# Designing a minibinder against a pyridoxamine 5'-phosphate oxidase-related FMN-binding protein

The target is a pyridoxamine 5'-phosphate oxidase-related FMN-binding protein.

Target sequence: MMFEHADGQPVLELTDEQSWELLEGTKHGRLVVSVAGEPDIFPVNYVTAGRKIYLRTAPGNKLAQLTINSKVLFETDGILSDQAWSVVLRGSARVLSNSAELEKVEALGLKTWVPTLKDFYVEIDPSSVSGRHFNFGEQPEREI

Starting binder sequence: SSQMKLLKALLDKLANAPDEEAYPIFRTAFNLLLQIRRRMKEEGDEDDEEDEKFLEKYFRLFRRFADVDEDEFDPEKIKALVRANQ

A model of the two together, with the target as the first chain:
Amino acid sequence: MMFEHADGQPVLELTDEQSWELLEGTKHGRLVVSVAGEPDIFPVNYVTAGRKIYLRTAPGNKLAQLTINSKVLFETDGILSDQAWSVVLRGSARVLSNSAELEKVEALGLKTWVPTLKDFYVEIDPSSVSGRHFNFGEQPEREI
Amino acid sequence: SSQMKLLKALLDKLANAPDEEAYPIFRTAFNLLLQIRRRMKEEGDEDDEEDEKFLEKYFRLFRRFADVDEDEFDPEKIKALVRANQ
């Protein structure tokens, strides 16, 4: 098991340190944005540095929405045969434009698949992080 | 369209932004404007004359800032242009 649970408890609430270990060890997640109460969700590749989330995005609705409303959710998870985990992060998104910031983020290994497209880089500064780990355990046998 | 609502919201945000935030908001807004304008030309969706006039107005206003680097970007001038055309 990745984390120890109290006696028989199927769900463990993770500390911030444990949650960040999972965030730092994962490269794919989901970004949730909203404008005027209308949410949208996008799969994203990301990297971490200094307990912040960095992602690269093409121009489009996602970029517009997070620029209008910087309050975002970020989620990632992992599912194994006998356990699972999820981390939900709340934060503020900012489109990076400063050349020094762009150099730092590019050094983190956020790479483009199409070098002729202009990319936008986004930093998520977290306000809260919440993680959970699940032991699946054995399912009870069902009587016929 | 839903993209036109997003563009209008970005322009409102740009008009009220602190100077240090204006450049990335402008870039986001202008890029979205170009995407909407290209889509309307390709699809021939010309039924909404108000949207077409809105897009051409802001395209004309903004294109002069398209190649300006961040350190040459004048946030007060851009915000004044947006406010004057709201």

All structures and outcomes described here are computed predictions, and none comes from an experiment.

## 1. What does S1L do at the binder's N-terminus?

S1L is predicted to improve binding. Ser1 has no lasting contact with the target, whereas Leu1 rests against Val35 in a target strand. The longer, nonpolar side chain probably helps by covering some of that valine's hydrophobic surface. This variant becomes the template, the design on which further substitutions are made.

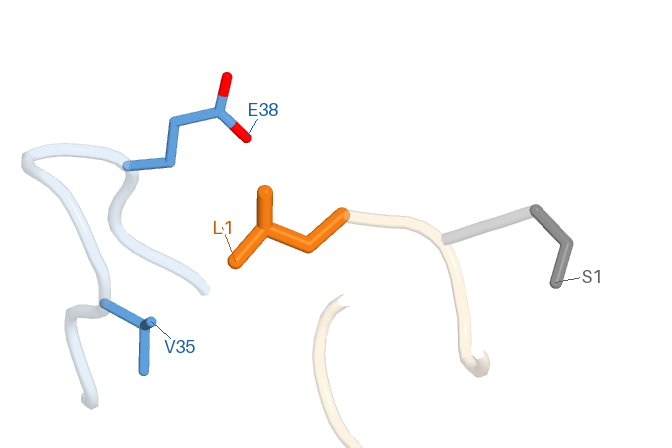
S1L near the target's Val35 and Glu38, with the old binder laid onto the new pose, the old side chain gray, the new one orange and target residues blue. Only one of the repeated predictions is pictured each time, with dashes for its possible hydrogen bonds; the description keeps to bonds found in a majority of the models.

## 2. How does L6F fare in the first helix?

With L6F, predicted binding is essentially unchanged. Leu6 lies along a target helix, against Asn61, Ala64, Gln65 and Ile68. Phe6 keeps these contacts and also reaches the target's Val35, so there appears to be room for an aromatic ring, though no evident benefit. The template keeps Leu6.

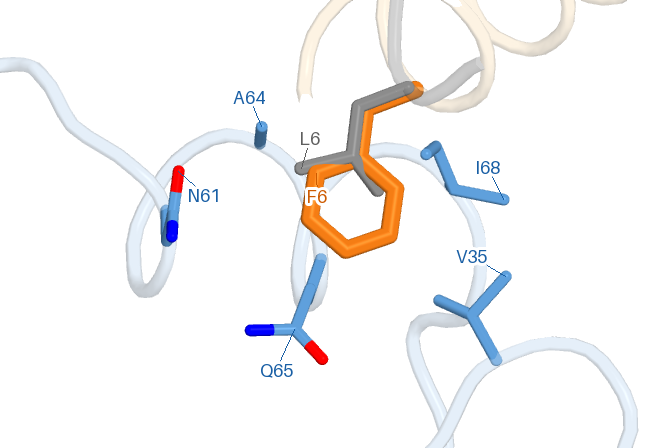
L6F with the target's Val35, Asn61, Ala64, Gln65 and Ile68.

## 3. What follows from T28D in the second helix?

T28D is expected to give a much weaker binder. Thr28 sits against the target's Leu63 and Thr67, but with Asp28 the binder cannot be placed reliably on the target. A likely reason is that a carboxylate pressed against leucine loses its surrounding water with no positive partner to compensate. Thr28 stays.

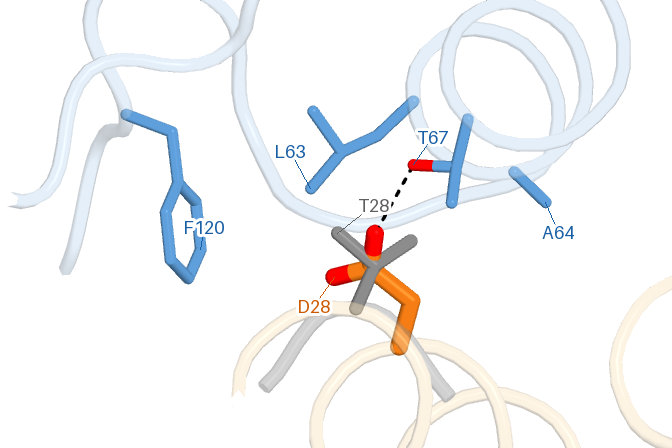
T28D with the target's Leu63, Ala64, Thr67 and Phe120.

## 4. What is the effect of L6E?

The predicted effect of L6E is strongly negative. Leu6 covers the target's Ala64 and Ile68 between the polar Asn61 and Gln65, while the Glu6 variant has no dependable binding arrangement. Despite those polar neighbours, the site seems to need hydrocarbon, which a charged group replaces poorly. The substitution is discarded.

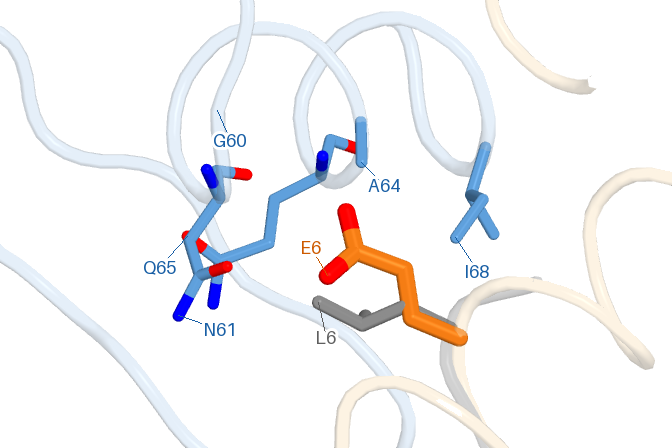
L6E, with the variant laid onto the earlier design's pose, beside the target's Gly60, Asn61, Ala64, Gln65 and Ile68.

## 5. How does Q3H compare with the template?

Q3H ranks lower. Gln3, in the first helix, forms a hydrogen bond with the target's Asn61, and so does His3, so the contacts do not explain the drop. A rigid ring may make that bond less comfortably than a flexible amide, but this is conjecture. Gln3 is retained.

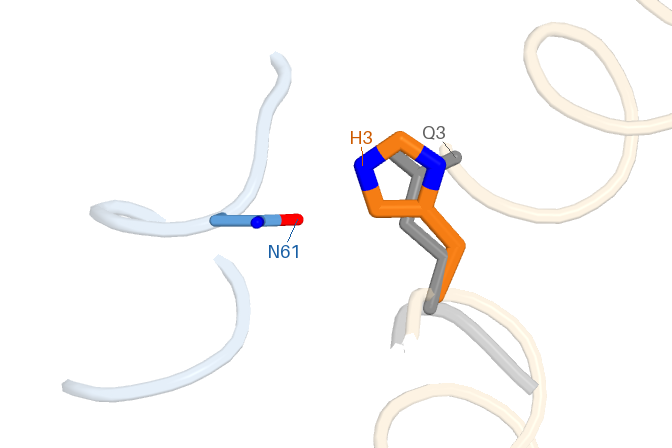
Q3H with the target's Asn61.

## 6. What happens with E70K, in a binder loop?

E70K ranks level with the template. Glu70 touches the target's Ser97 and forms hydrogen bonds with it and with the backbone of Asn98. Lys70 still touches Ser97 but makes neither bond, and the binder's Lys13 also loses its bond to the target's Thr67 backbone. The loop's bonds apparently contribute little, perhaps because water can replace them. Glu70 remains.

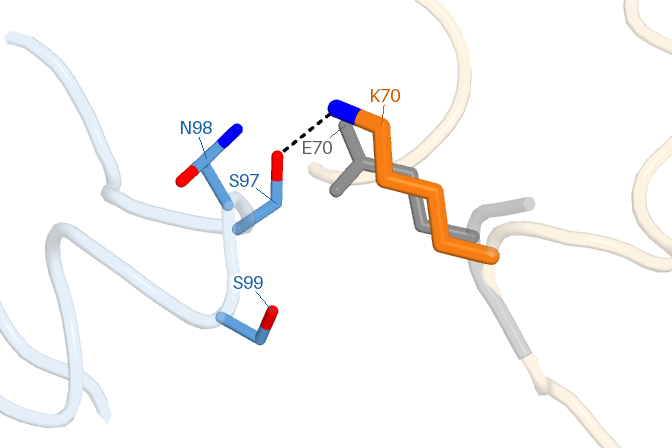
E70K with the target's Ser97, Asn98 and Ser99.

## 7. Where does L6Q leave the design?

L6Q is predicted to impair binding severely. Leucine's fit against the target's Ala64, Ile68 and their neighbours gives way to a complex too uncertain to interpret. Glutamine is neutral, so charge alone is unlikely to explain the glutamate result in step 4. Loss of the nonpolar side chain would account for both, and the template keeps Leu6.

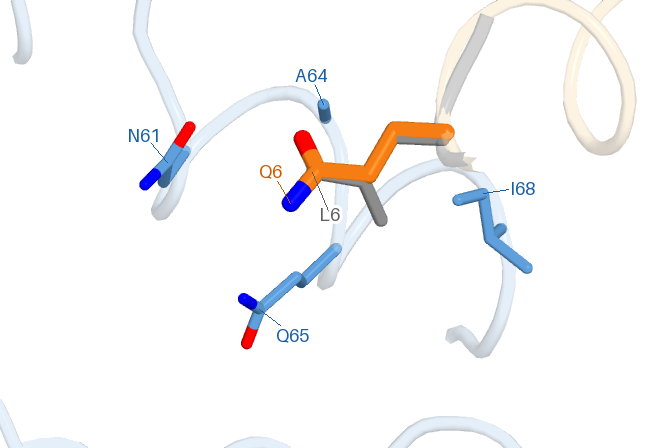
L6Q with the target's Asn61, Ala64, Gln65 and Ile68.

## 8. What comes of E70D?

E70D makes no appreciable difference to predicted binding. Aspartate keeps the charge but is a carbon shorter, and it only grazes the target's Ser97, Asn98 and Ser99, without the hydrogen bonds of Glu70. As in step 6, those bonds look dispensable. The template is unchanged.

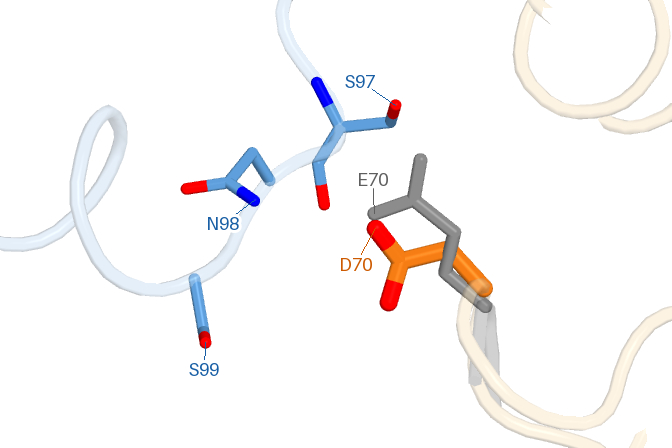
E70D with the target's Ser97, Asn98 and Ser99.

## 9. How does the design respond to T28V?

T28V is predicted to improve binding greatly. Valine has nearly the shape of threonine, with a methyl in place of the hydroxyl. Val28 keeps the contacts with the target's Leu63 and Thr67 and adds the strand residues Val95 and Phe120. This suggests a hydrophobic pocket that disfavors polar groups, in agreement with the aspartate result.

The gain comes even though the binder's Lys13 no longer leans on the target's Ile68 and its Glu70 loses the bond to the Asn98 backbone. T28V joins S1L in the template.

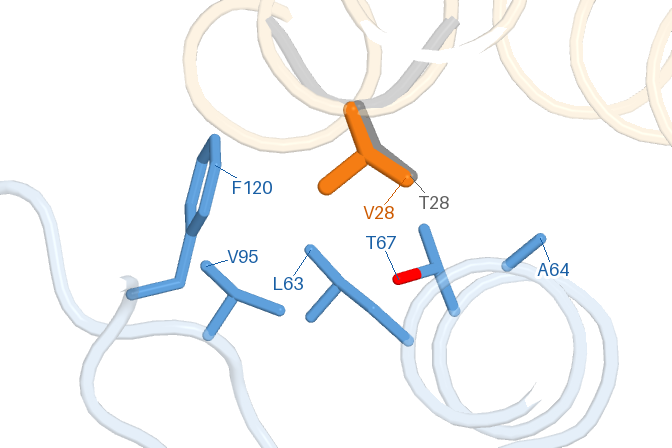
T28V with the target's Leu63, Ala64, Thr67, Val95 and Phe120.

## 10. Does F30Y make a difference?

The predicted effect of F30Y is neutral. Although position 30 is in the second helix close to interface residues, neither Phe30 nor Tyr30 keeps a contact with the target. The added hydroxyl presumably has nothing there to engage, and Phe30 stays.

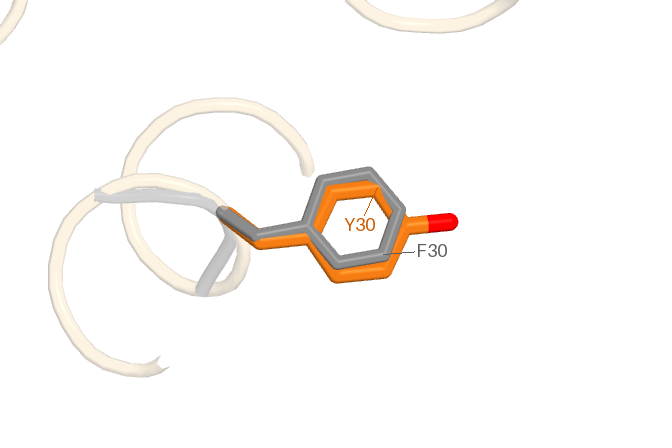
F30Y, with no target residue near enough to be drawn.

## 11. What does L6N do?

L6N is expected to be a weaker binder. Asn6 forms a hydrogen bond with the target's Asn61 and still touches Ala64 and Ile68, but gives up leucine's contact with Gln65. Elsewhere, the binder's Gln3 loses its bond to Asn61, its Gln35 loses a bond to the Pro59 backbone, and its Arg27 comes close to the target's like-charged Lys118.

The new hydrogen bond does not seem to repay the loss of a nonpolar side chain. The drop is smaller than with glutamate or glutamine, but the template differs too, so the comparison is indirect. Leu6 is kept.

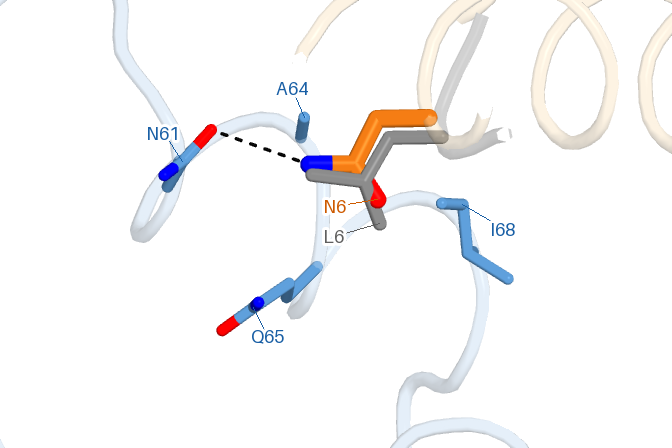
L6N with the target's Asn61, Ala64, Gln65 and Ile68.

## 12. How does V28A+N31R turn out?

V28A+N31R ranks lower than the template. Ala28 still touches the target's Leu63 and Thr67 but no longer reaches Val95 or Phe120. One turn along the helix, Arg31 meets Pro59 and Phe120 as Asn31 does, and the binder's Lys13 regains its contact with Ile68. An underfilled pocket at position 28 is a plausible cause, but the arginine could also contribute. Neither substitution is adopted.

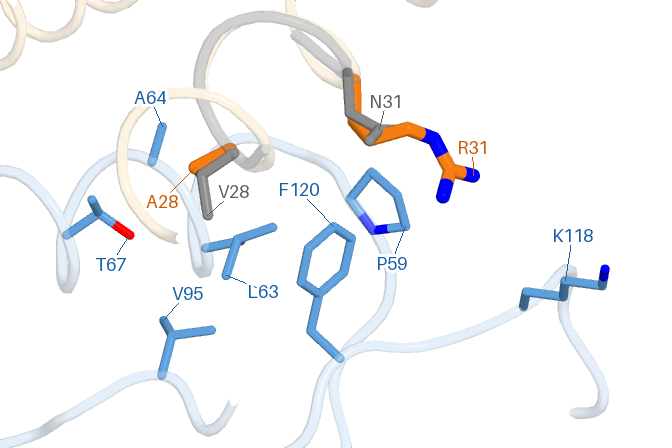
V28A+N31R with the target's Pro59, Leu63, Ala64, Thr67, Val95, Lys118 and Phe120.

## 13. What is the outcome of L1M+V68D?

L1M+V68D leaves predicted binding about where it is. Met1 covers the target's Val35 as Leu1 does, which suggests that either nonpolar side chain can serve. Binder position 68 lies in a loop and has no stable target contact as valine or aspartate. Nearby, Glu70 trades its bond and contact with the target's Ser97 for a contact with Asn98. The pair is not carried forward.

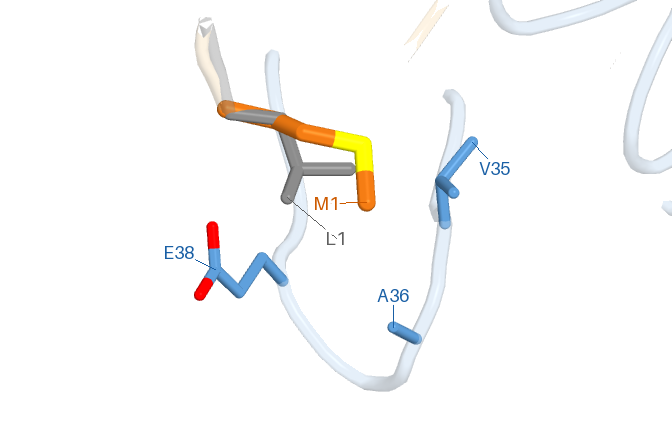
The L1M substitution with the target's Val35, Ala36 and Glu38.

## 14. What does A9M+N31A do across the two helices?

The predicted effect of A9M+N31A is positive. Ala9 touches only the target's Ile68, while the longer Met9 spans Ile68 and Val35. Ala31 keeps the contacts of Asn31 with Pro59 and Phe120, and the binder's Lys13 again rests on Ile68.

Methionine may cover more hydrophobic surface, and alanine removes an amide from nonpolar surroundings while favoring a helix. Neither substitution is tested alone, so the gain belongs to the pair. Both enter the template.

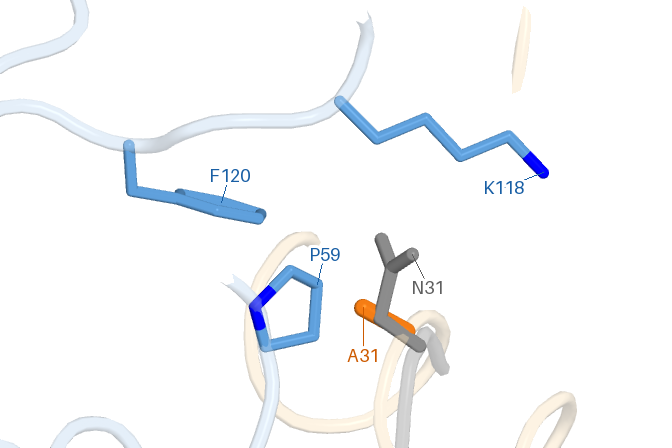
The N31A substitution with the target's Pro59, Lys118 and Phe120.

## 15. How does E70R affect the loop contact?

E70R is expected to bind about as well as the template. Arg70, like Glu70, touches the target's Ser97 and forms a hydrogen bond with it. A serine hydroxyl can both donate and accept hydrogen bonds, which may be why either charge fits. Glu70 stays.

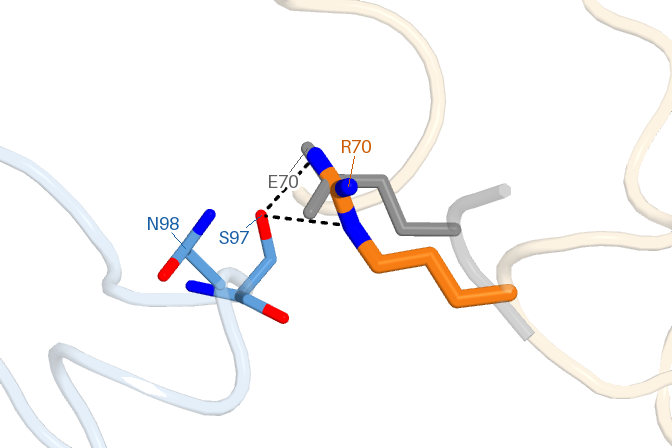
E70R with the target's Ser97 and Asn98.

## 16. What results from L1M+Q35S?

L1M+Q35S ranks alongside the template. Met1 again takes over leucine's contact with the target's Val35. In the second helix, the binder's Gln35 forms a hydrogen bond with the backbone of the target's Pro59, whereas the shorter Ser35 makes no lasting contact. That bond seems to matter little, unless the methionine offsets its loss. Neither substitution is kept.

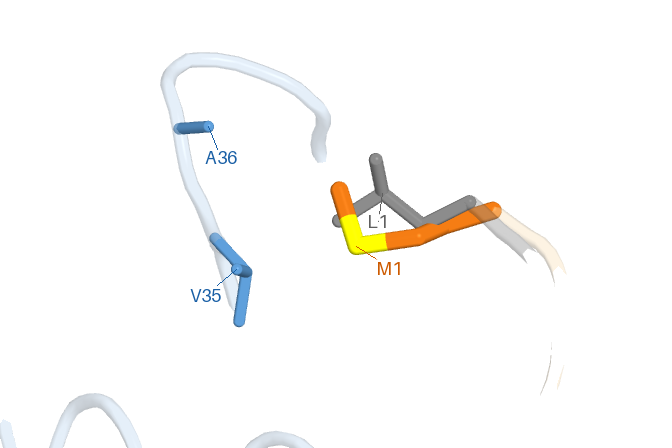
The L1M substitution with the target's Val35 and Ala36.

## 17. Does D47G matter?

D47G has no clear effect on predicted binding. Position 47 lies in a binder loop, and neither aspartate nor glycine there holds a contact with the target. Removing a charge and adding flexibility away from the interface appears to be tolerated. The template retains Asp47.

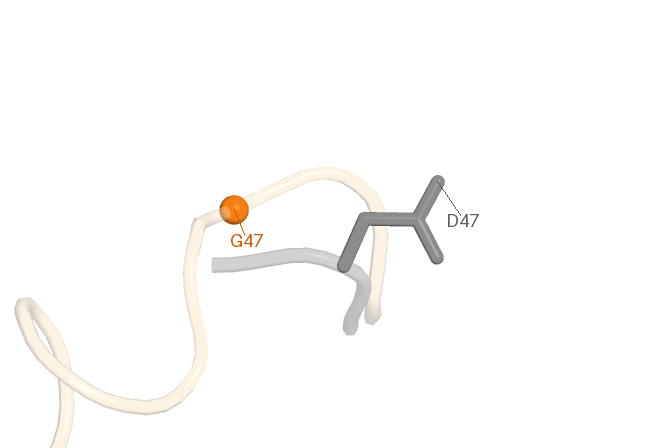
D47G, with the old binder laid onto the new pose and no target residue near enough to be drawn.

## 18. How does R27Q fare?

R27Q ranks neither higher nor lower to any clear degree. Arg27 in the second helix lies against the target's Phe120, and Gln27 does the same. The contact probably depends on the side chain's carbon stem more than on its positive charge. Arg27 stays.

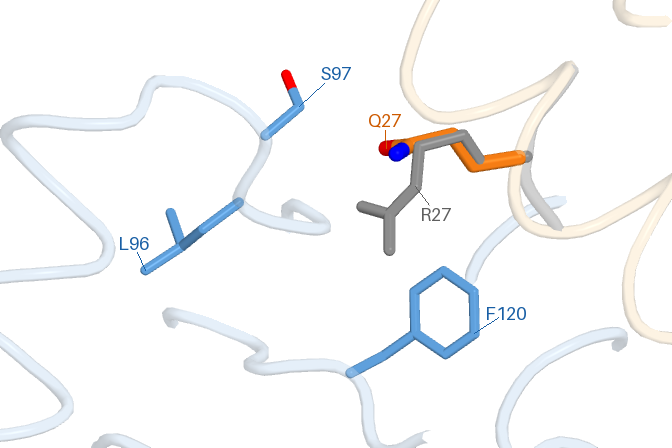
R27Q with the target's Leu96, Ser97 and Phe120.

## Which design comes out on top, and what does this target want?

The best design is the template from step 14, carrying S1L+A9M+T28V+N31A. It is expected to be a much stronger binder than the starting design, and its interface is modelled with confidence.

Final binder sequence: LSQMKLLKMLLDKLANAPDEEAYPIFRVAFALLLQIRRRMKEEGDEDDEEDEKFLEKYFRLFRRFADVDEDEFDPEKIKALVRANQ

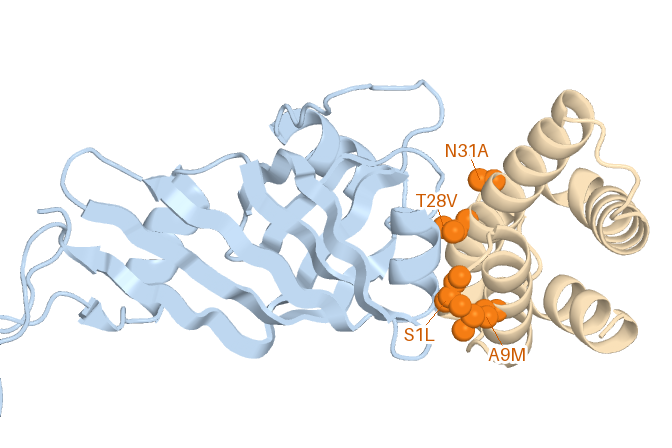
The whole final complex, with the target pale blue, the binder pale orange and the side chains that differ from the start shown as orange spheres.

The predictions favor nonpolar side chains over two patches of the target. One is the helix face around Ala64 and Ile68, extending to Val35, which the binder covers with Leu1, Leu6, Met9 and Leu10. Position 6 needs a sizeable hydrophobic residue, leucine or phenylalanine, and position 1 suits leucine or methionine.

The other patch is formed by the target's Leu63, Thr67, Val95 and Phe120, where valine at binder position 28 gives the largest predicted gain. The binder's Pro24, Ile25, Arg27 and Ala31 surround it. Ala31 and Met9 are supported only as a pair.

Among the polar contacts, the predictions favor glutamine over histidine at position 3, facing the target's Asn61. The binder's Lys13 bonds to the target backbone at Thr67 and Ile68 but is never substituted. Positions 27, 35 and 70 appear tolerant, as do the noncontacting positions 30, 47 and 68. The binder's Arg38 lies near the target's Lys118, a possible repulsion that remains untested.

The predictions argue most strongly against polar or charged residues at position 6 and an acidic residue at position 28. Shrinking Val28 to alanine is also suspect, although it is tried only together with N31R.